Nanobody design against ribosomal protein bS20

The target is the small ribosomal subunit protein bS20 of Legionella pneumophila subsp. pneumophila.

Target sequence: MANIKSAIKRARQNVKLRQHNASARSMYRTYIKNVLKAVESGDQEAARAAYTKAQPVIDKAANKGLIHKNKAARIKGRLVARLKAMAA

Starting nanobody, numbered sequentially along the chain: DVQLVESGGGLVQAGGSLGLSCAASGTIYSIGLMGWYRQAPGKQREMVATSNRKGKTKYADSAKGRFTISRDNAKNTVYLQMNSLKPEDTAVYYCNYFYLTSDDDVPDYWGQGTQVTVSS

Computed backbone of the complex, before any changes:
């Protein structure tokens, strides 16, 4: 009896968690896309500004476990390397 | 892994035209910037034209009105049609894919380049 009610509650919480994680994943992906758009424009200052906004969002996603820390570091490193290539 | 192969470069007289193509081997483009960059000897690499997956394009001021980027997502190929070429367009032209994968990675791939030489 109690185990069945706990399983139902746990299943409902899992659906809500999946919905929140999907929204959070979409959000941090949007910030990464904004860096890509700024790189597209060729405007280095716009790209730096977009990255400044994206960095804490990527870090927060890693802290919440939405993305592994190693992948988050690789994303940041590649975005920074692209910004440096624009200046060169 | 993705490999980019540029073709279409060569020698052309001023006022002439060239079409460049860049074929990408084996990748799924979820979100990405595809583009052409160029580098003349002793100069910095500069953007020429870009196209995102939805077809929005951007051009450097030096290319506007003369160059057209297009792409064929089914063939994983991006093209640069260059018209009214000038000697200052002489450079090695590089294809670039910089994109966000469906598993949240941001690979940045460059081709080996194709030489474009515009004589006066």
């Amino acid at each position: 009896m109690a185990n069945i009610k706990s399983a139902i509650k746990r299943a409902r919480q899992n659906v809500k968690l999946r919905q929140h994680n999907a929204s959070a994943r979409s959000m941090y992906r949007t910030y990464i896309k904004n860096v890509l758009k700024a790189v597209e424009s060729g405007d280095q200052e716009a790209a730096r500004a977009a990255y400044t906004k994206a960095q804490p969002v990527i870090d927060k996603a890693a802290n919440k476990g939405l993305i592994h820390k190693n992948k988050a570091a690789r994303i940041k490193g590649r975005l920074v390397a692209r910004l440096k290539a624009m200046a060169a | 892994d993705v490999q980019l192969v540029e073709s279409g470069g060569g020698l052309v007289q001023a006022g002439g035209s060239l079409g460049l193509s860049c074929a990408a081997s084996g990748t799924i483009y979820s979100i990405g910037l595809m583009g052409w960059y160029r580098q003349a000897p002793g100069k910095q690499r500069e953007m020429v034209a870009t196209s995102n997956r939805k077809g929005k394009t951007k051009y450097a001021d030096s290319a506007k009105g003369r160059f057209t980027i297009s792409r064929d997502n089914a063939k994983n190929t991006v093209y640069l049609q260059m018209n009214s070429l000038k000697p200052e367009d002489t450079a090695v032209y590089y294809c670039n894919y910089f994109y966000l994968t469906s598993d949240d990675d941001v690979p940045d791939y460059w081709g080996q380049g194709t030489q474009v030489t515009v004589s006066s």

All structures and binding outcomes here are computed predictions, and none has been measured.

Variant 1. The binder substitutions K58→T, N96→W and Y99→G together give a poorer predicted binder. In the starting design, CDR3 residue N96 hydrogen-bonds to target R82, while K58 in CDR2 only grazes target E40 and S41, and Y99 in CDR3 grazes target L36. The variant has no reliable pose, so the loss cannot be traced to one substitution. The start remains the working design.

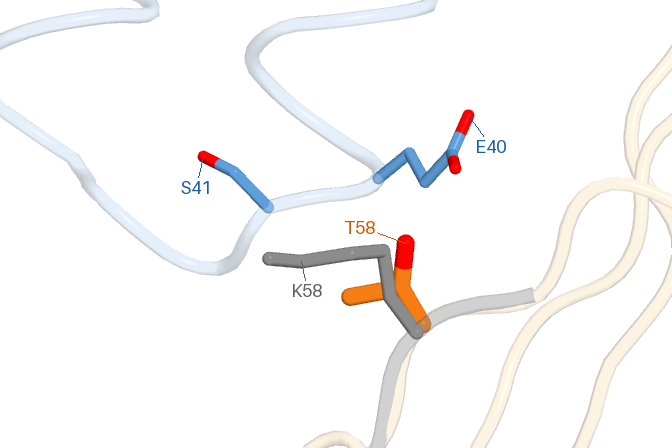
K58→T near target E40 and S41, overlaid on the earlier pose, with the old side chain gray, the new one orange and target residues blue. The close-ups each come from a single predicted structure, whose polar contacts are dashed; the text counts only contacts that most of the models share.

Variant 2. With R53→H in CDR2 and P107→A in CDR3, predicted binding is stronger. Position 53 makes no steady contact before or after, and position 107 only brushes target R78 in both. Nearby, binder D104 now hydrogen-bonds to target Y28 through backbone, D105 gains packing on target K71, and V106 loses its packing on R78. Removing the proline may let the loop settle differently, but neither substitution is tested alone. Both enter the working design.

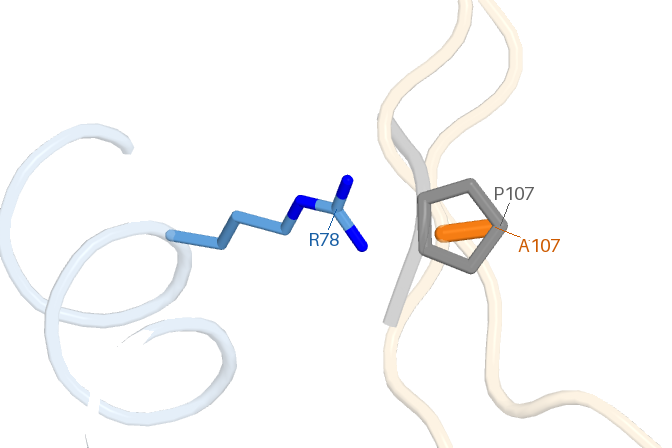
P107→A beside target R78.

Variant 3. N96→W alone brings a large predicted loss. The small amide that hydrogen-bonds to target R82 gives way to a bulky indole, and the complex can no longer be modelled with confidence. The loop, in its present sequence, may be unable to accommodate the ring. N96 stays.

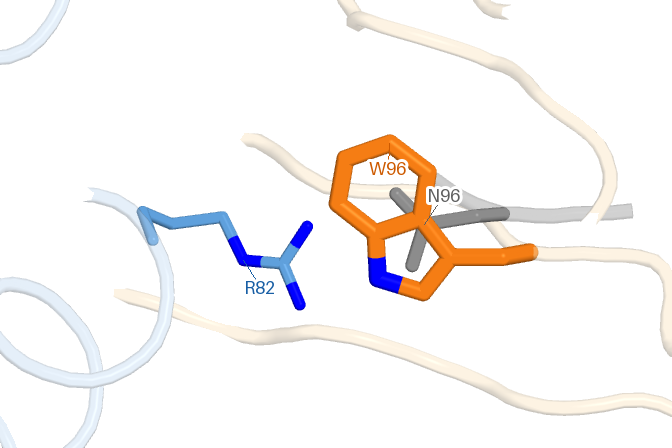
N96→W beside target R82.

Variant 4. Combining L33→N, N96→E and D108→K is predicted to weaken binding greatly. In the working design, L33 in CDR1 packs against target E40, while N96 and D108 hold target R82 by a hydrogen bond and a salt bridge. Lysine at 108 would bring like charges together, a plausible cost, but there are other changes and no dependable pose to inspect. None is kept.

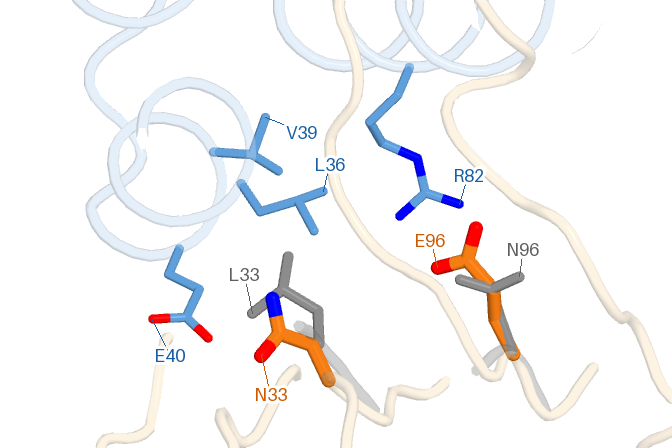
L33→N and N96→E, overlaid on the earlier pose, with target L36, V39, E40 and R82.

Variant 5. D104→K makes a much poorer predicted binder, with no well-defined pose. This CDR3 aspartate forms a salt bridge with target R29, and meets target Y28 through packing and a backbone hydrogen bond. The surrounding target surface is rich in arginine and lysine, so reversing the charge probably turns attraction into repulsion. D104 is retained.

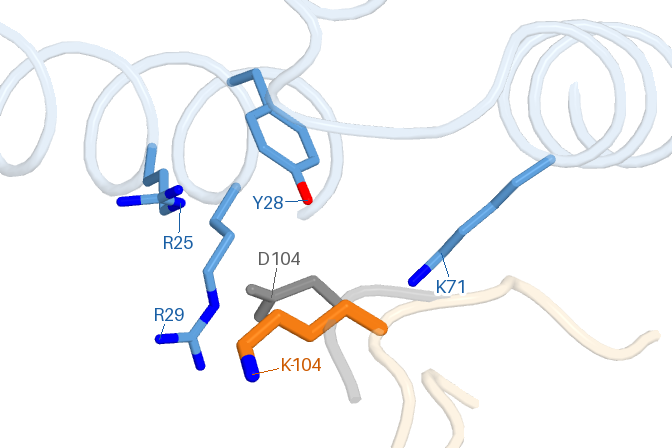
D104→K among target R25, Y28, R29 and K71.

Variant 6. After N52→R, F98→D and Y99→L, predicted binding is far weaker and the pose is uncertain. Binder N52 and Y99 have only marginal contact with target E40 and L36, respectively, whereas F98 lies against target L36, V39 and R82. Replacing that ring with a short, charged side chain is the likeliest cause, though it is not isolated here. The working design is unchanged.

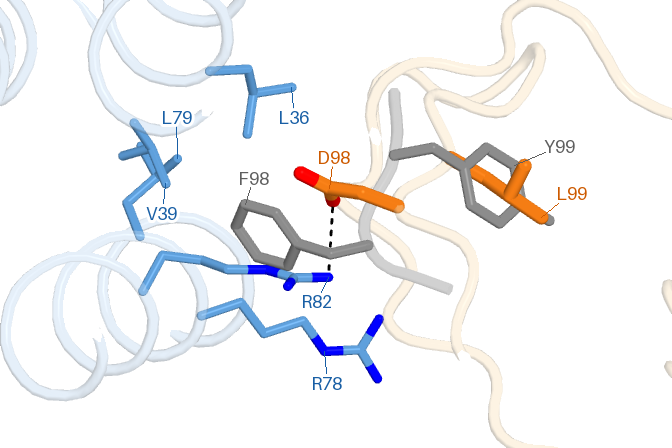
F98→D and Y99→L with target L36, V39, R78, L79 and R82.

Variant 7. Y99→A yields a predicted gain. Alanine skims target L36 just as tyrosine does, so the ring appears to add little to the interface. A hydrogen bond appears elsewhere, between binder N52 and target E40, suggesting that the smaller residue lets the nanobody seat itself differently. A99 is carried forward.

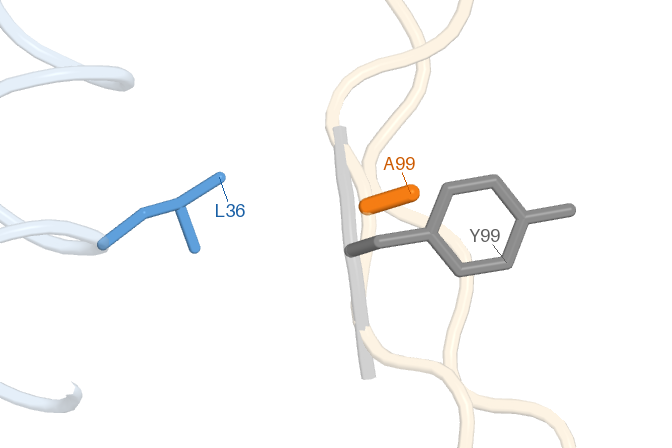
Y99→A beside target L36.

Variant 8. N96→W, now in the presence of A99, is predicted to weaken binding. This time a pose is obtained, with the indole resting on target R82 in place of the asparagine's hydrogen bond. Aromatic rings often stack well on arginine, but in this loop the exchange apparently does not pay. The working design keeps N96.

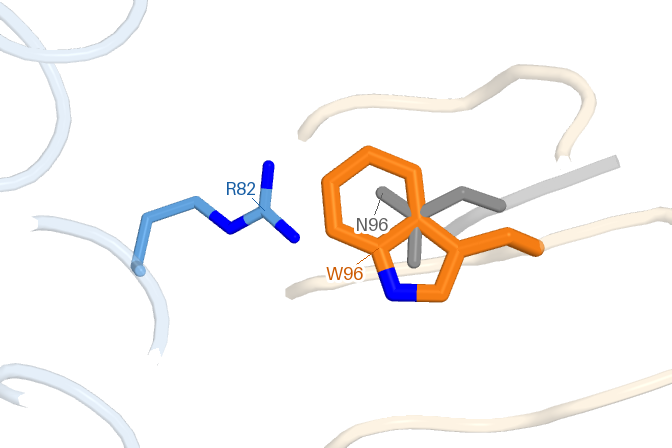
N96→W and target R82.

Variant 9. Pairing K54→N with N96→W produces a large predicted loss. Position 54 in CDR2 has no steady contact in either form, and W96 again lies on target R82. Binder G32, L100 and D104 gain contacts with target E40, K33 and R29, respectively, while the hydrogen bonds from binder N52 to E40 and from S102 to target R25 disappear. These exchanges do not readily explain so large a drop. Both substitutions are discarded.

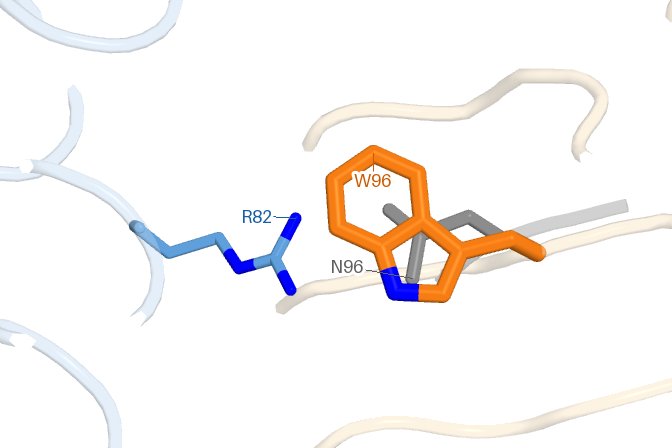
N96→W next to target R82.

Variant 10. With S102→G in CDR3, predicted binding is weaker. Serine makes a backbone hydrogen bond to target R25, whereas glycine has no steady contact, and the bond from binder N52 to target E40 also goes. Glycine's flexibility may loosen the loop in this sequence context. S102 remains.

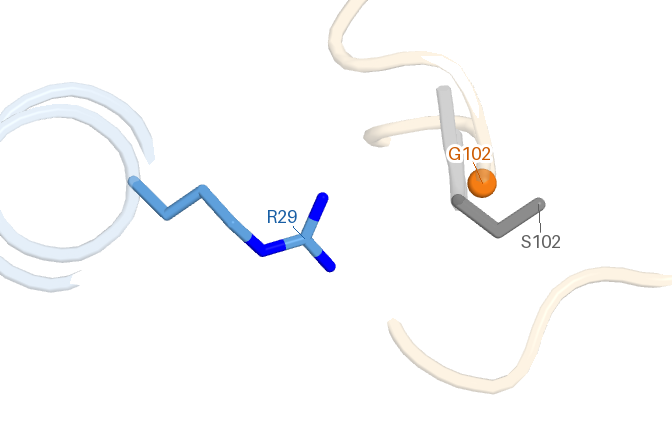
S102→G near target R29.

Variant 11. K58→H, F98→E and L100→Y together make a far poorer predicted binder, which cannot be placed reliably on the target. Binder K58 is peripheral, but F98 packs against target L36, L79 and R82, and L100 against target R29 and I32. Adding charge at one hydrophobic contact and bulk at the other could each disturb the fit. All three are dropped.

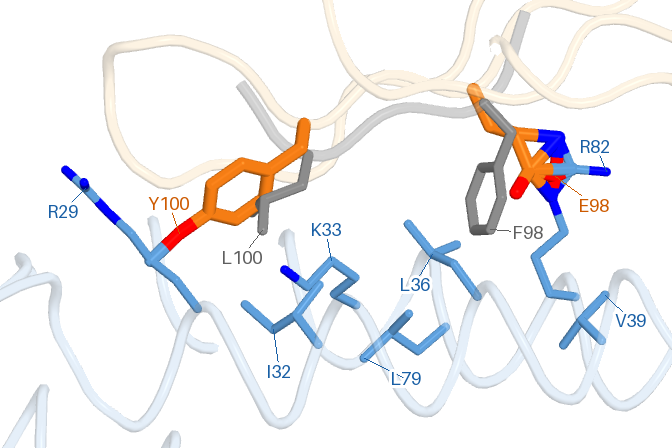
F98→E and L100→Y with target R29, I32, K33, L36, V39, L79 and R82.

Variant 12. The set A99→Y, L100→K and D104→M is predicted to weaken binding sharply, and no trustworthy pose emerges. It undoes the favorable change of variant 7 and puts a positive charge where leucine meets target R29 and I32. It also removes the carboxylate that pairs with target R25 and R29. Any of these could contribute, and the working design stands.

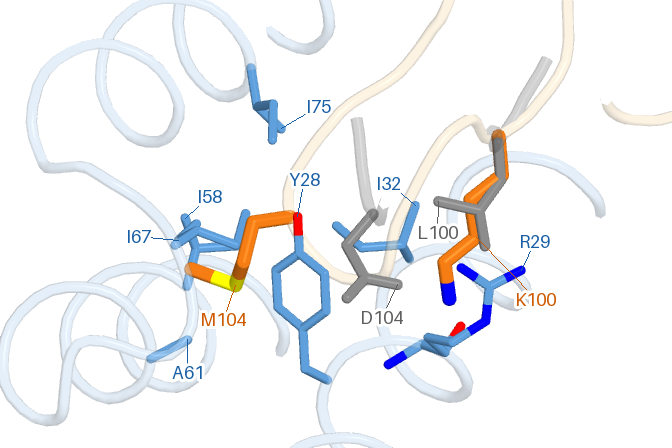
D104→M and L100→K, overlaid on the earlier pose, with target residues including Y28, R29, I32 and I75.

Variant 13. N96→W, A99→G and S102→G together give a better predicted binder. W96 trades the hydrogen bond to target R82 for packing, G99 still only brushes target L36, and G102 gives up the backbone bond to target R25. CDR1 engages more closely: binder Y29 and I31 pack on target K33 and K37, and G32 makes a backbone hydrogen bond to target E40. Meanwhile binder N52, T101 and D105 lose polar contacts with target E40, R29 and R74.

N96→W and S102→G each carry a predicted loss alone, so their effects depend on context. The two glycines may let CDR3 rearrange around the tryptophan, although W96 with G99 is not sufficient in the different background of variant 1. All three join the working design.

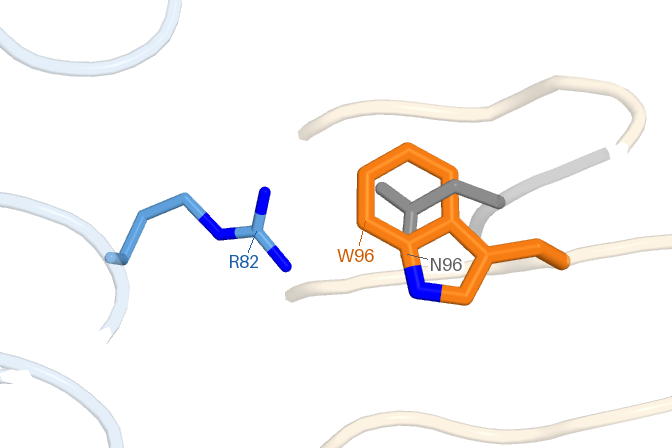
N96→W against target R82.

Variant 14. T101→E brings a large predicted gain. Neither residue has a steady target contact, so direct interactions do not explain it. An added negative charge may suit this basic target at longer range, or may reshape CDR3. Binder I31, F98 and L100 gain packing on target E40, V39 and L36, respectively, while binder Y29, H53 and L100 lose packing on target K33, E40 and I32. E101 is adopted.

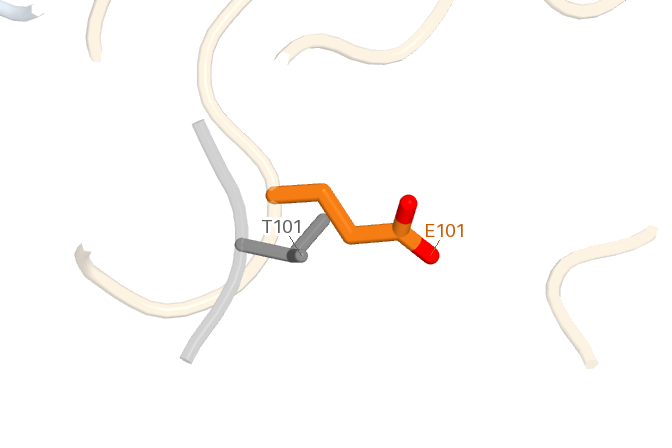
T101→E, with no target residue close enough to be drawn.

Variant 15. With V106→A, predicted binding is far weaker and the pose becomes unreliable. This CDR3 valine sits against target L36, I75 and L79 and makes a backbone hydrogen bond to target R78. Alanine is probably too small to fill that hydrophobic patch between helices. V106 stays.

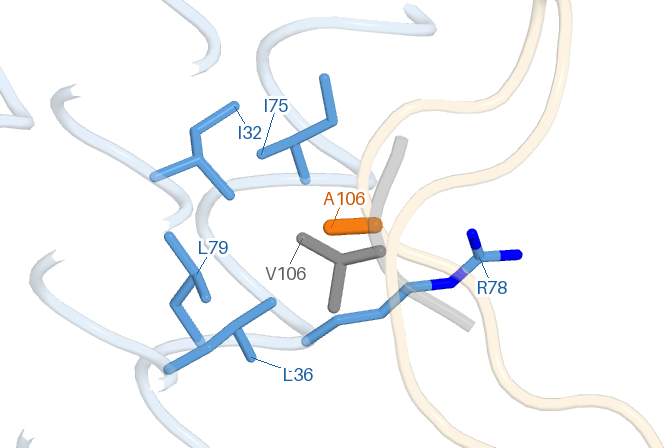
V106→A with target I32, L36, I75, R78 and L79.

Variant 16. F98→E alone makes a much poorer predicted binder, again without a settled pose. The phenyl ring covers target L36, V39 and L79 and reaches R78 and R82. Even with arginines nearby, a carboxylate seems unable to replace that nonpolar packing, which also fits variants 6 and 11. F98 is kept.

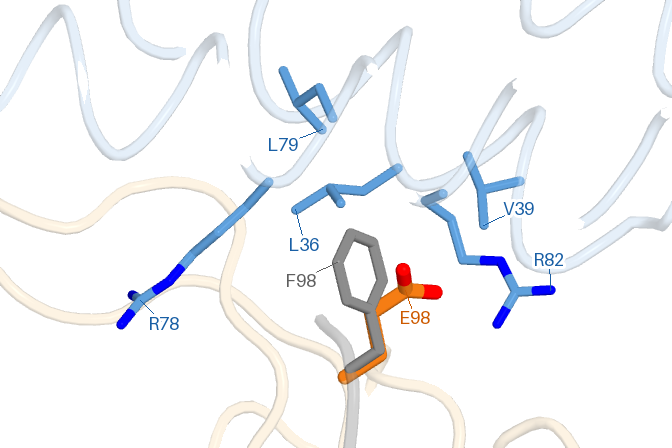
F98→E, overlaid on the earlier pose, with target L36, V39, R78, L79 and R82.

Variant 17. I31→L and H53→M together cause a large predicted loss, with no dependable pose. Binder I31 packs along target K33, L36, K37 and E40, and H53 now hydrogen-bonds to E40 through both backbone and side chain. Leucine changes the branching, and methionine lacks histidine's hydrogen-bond donor, but this variant cannot separate the two effects. Neither is kept.

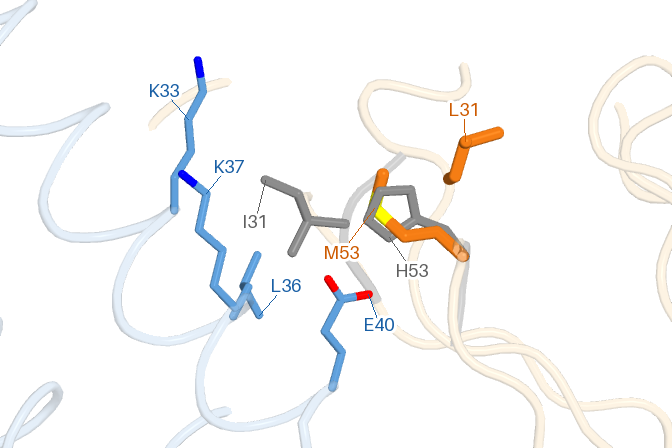
I31→L and H53→M, overlaid on the earlier pose, with target K33, L36, K37 and E40.

Variant 18. D108→F is predicted to weaken binding. The aspartate at the end of CDR3 now rests against target R78, which phenylalanine scarcely reaches. That lost contact, along with the loss of negative charge near the target's arginines, may account for the result. D108 remains.

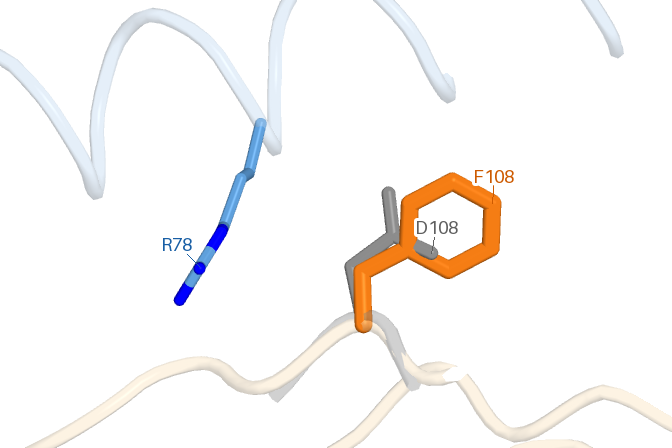
D108→F beside target R78.

Variant 19. I31→L alone leaves predicted binding about the same. Leucine packs on target K33, L36, K37 and E40 just as isoleucine does, so either branching seems acceptable. This points to H53→M, alone or in combination, as the source of the loss in variant 17. The working design keeps I31.

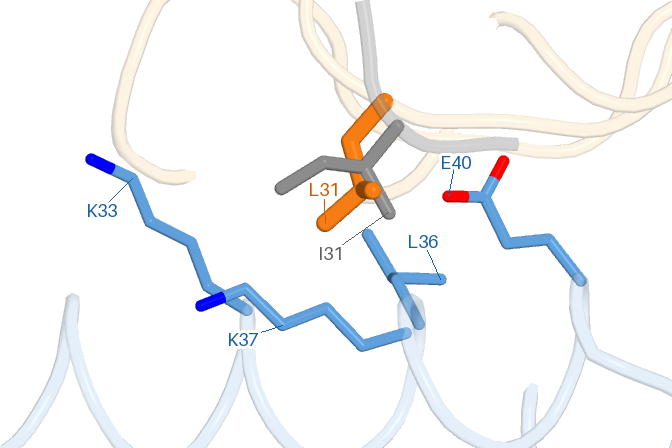
I31→L with target K33, L36, K37 and E40.

The best design overall is variant 14, a far better predicted binder than the start, with a confidently modelled interface. It carries R53→H, N96→W, Y99→G, T101→E, S102→G and P107→A.

Final sequence: DVQLVESGGGLVQAGGSLGLSCAASGTIYSIGLMGWYRQAPGKQREMVATSNHKGKTKYADSAKGRFTISRDNAKNTVYLQMNSLKPEDTAVYYCWYFGLEGDDDVADYWGQGTQVTVSS

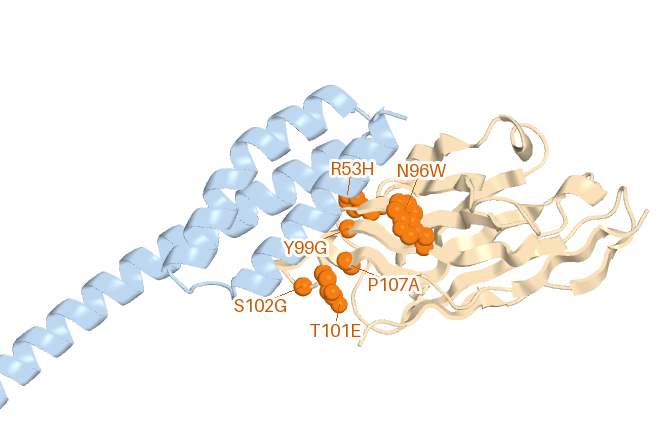
The final complex, with the target pale blue, the binder pale orange and the side chains that differ from the start as orange spheres.

The predictions favor a binder that covers the target's hydrophobic patch of L36, V39, I75 and L79, using an aromatic ring at binder position 98 and valine at 106. Aliphatic side chains at 31 and 100 extend this packing to target K33. Around the patch, the favored charge is negative: binder D103, D104 and D105 pair with target R29, K71 and R74 in the final model, D108 lies on target R78, and E101 helps without a steady contact. Target E40 is met by hydrogen bonds from binder G32, N52 and H53.

Small residues are favored at 99, while W96 on target R82 and G102 come out ahead only when introduced together with G99. The predictions argue against an acid at 98, a smaller side chain at 106, a positive charge at 104, phenylalanine at 108 and probably methionine at 53.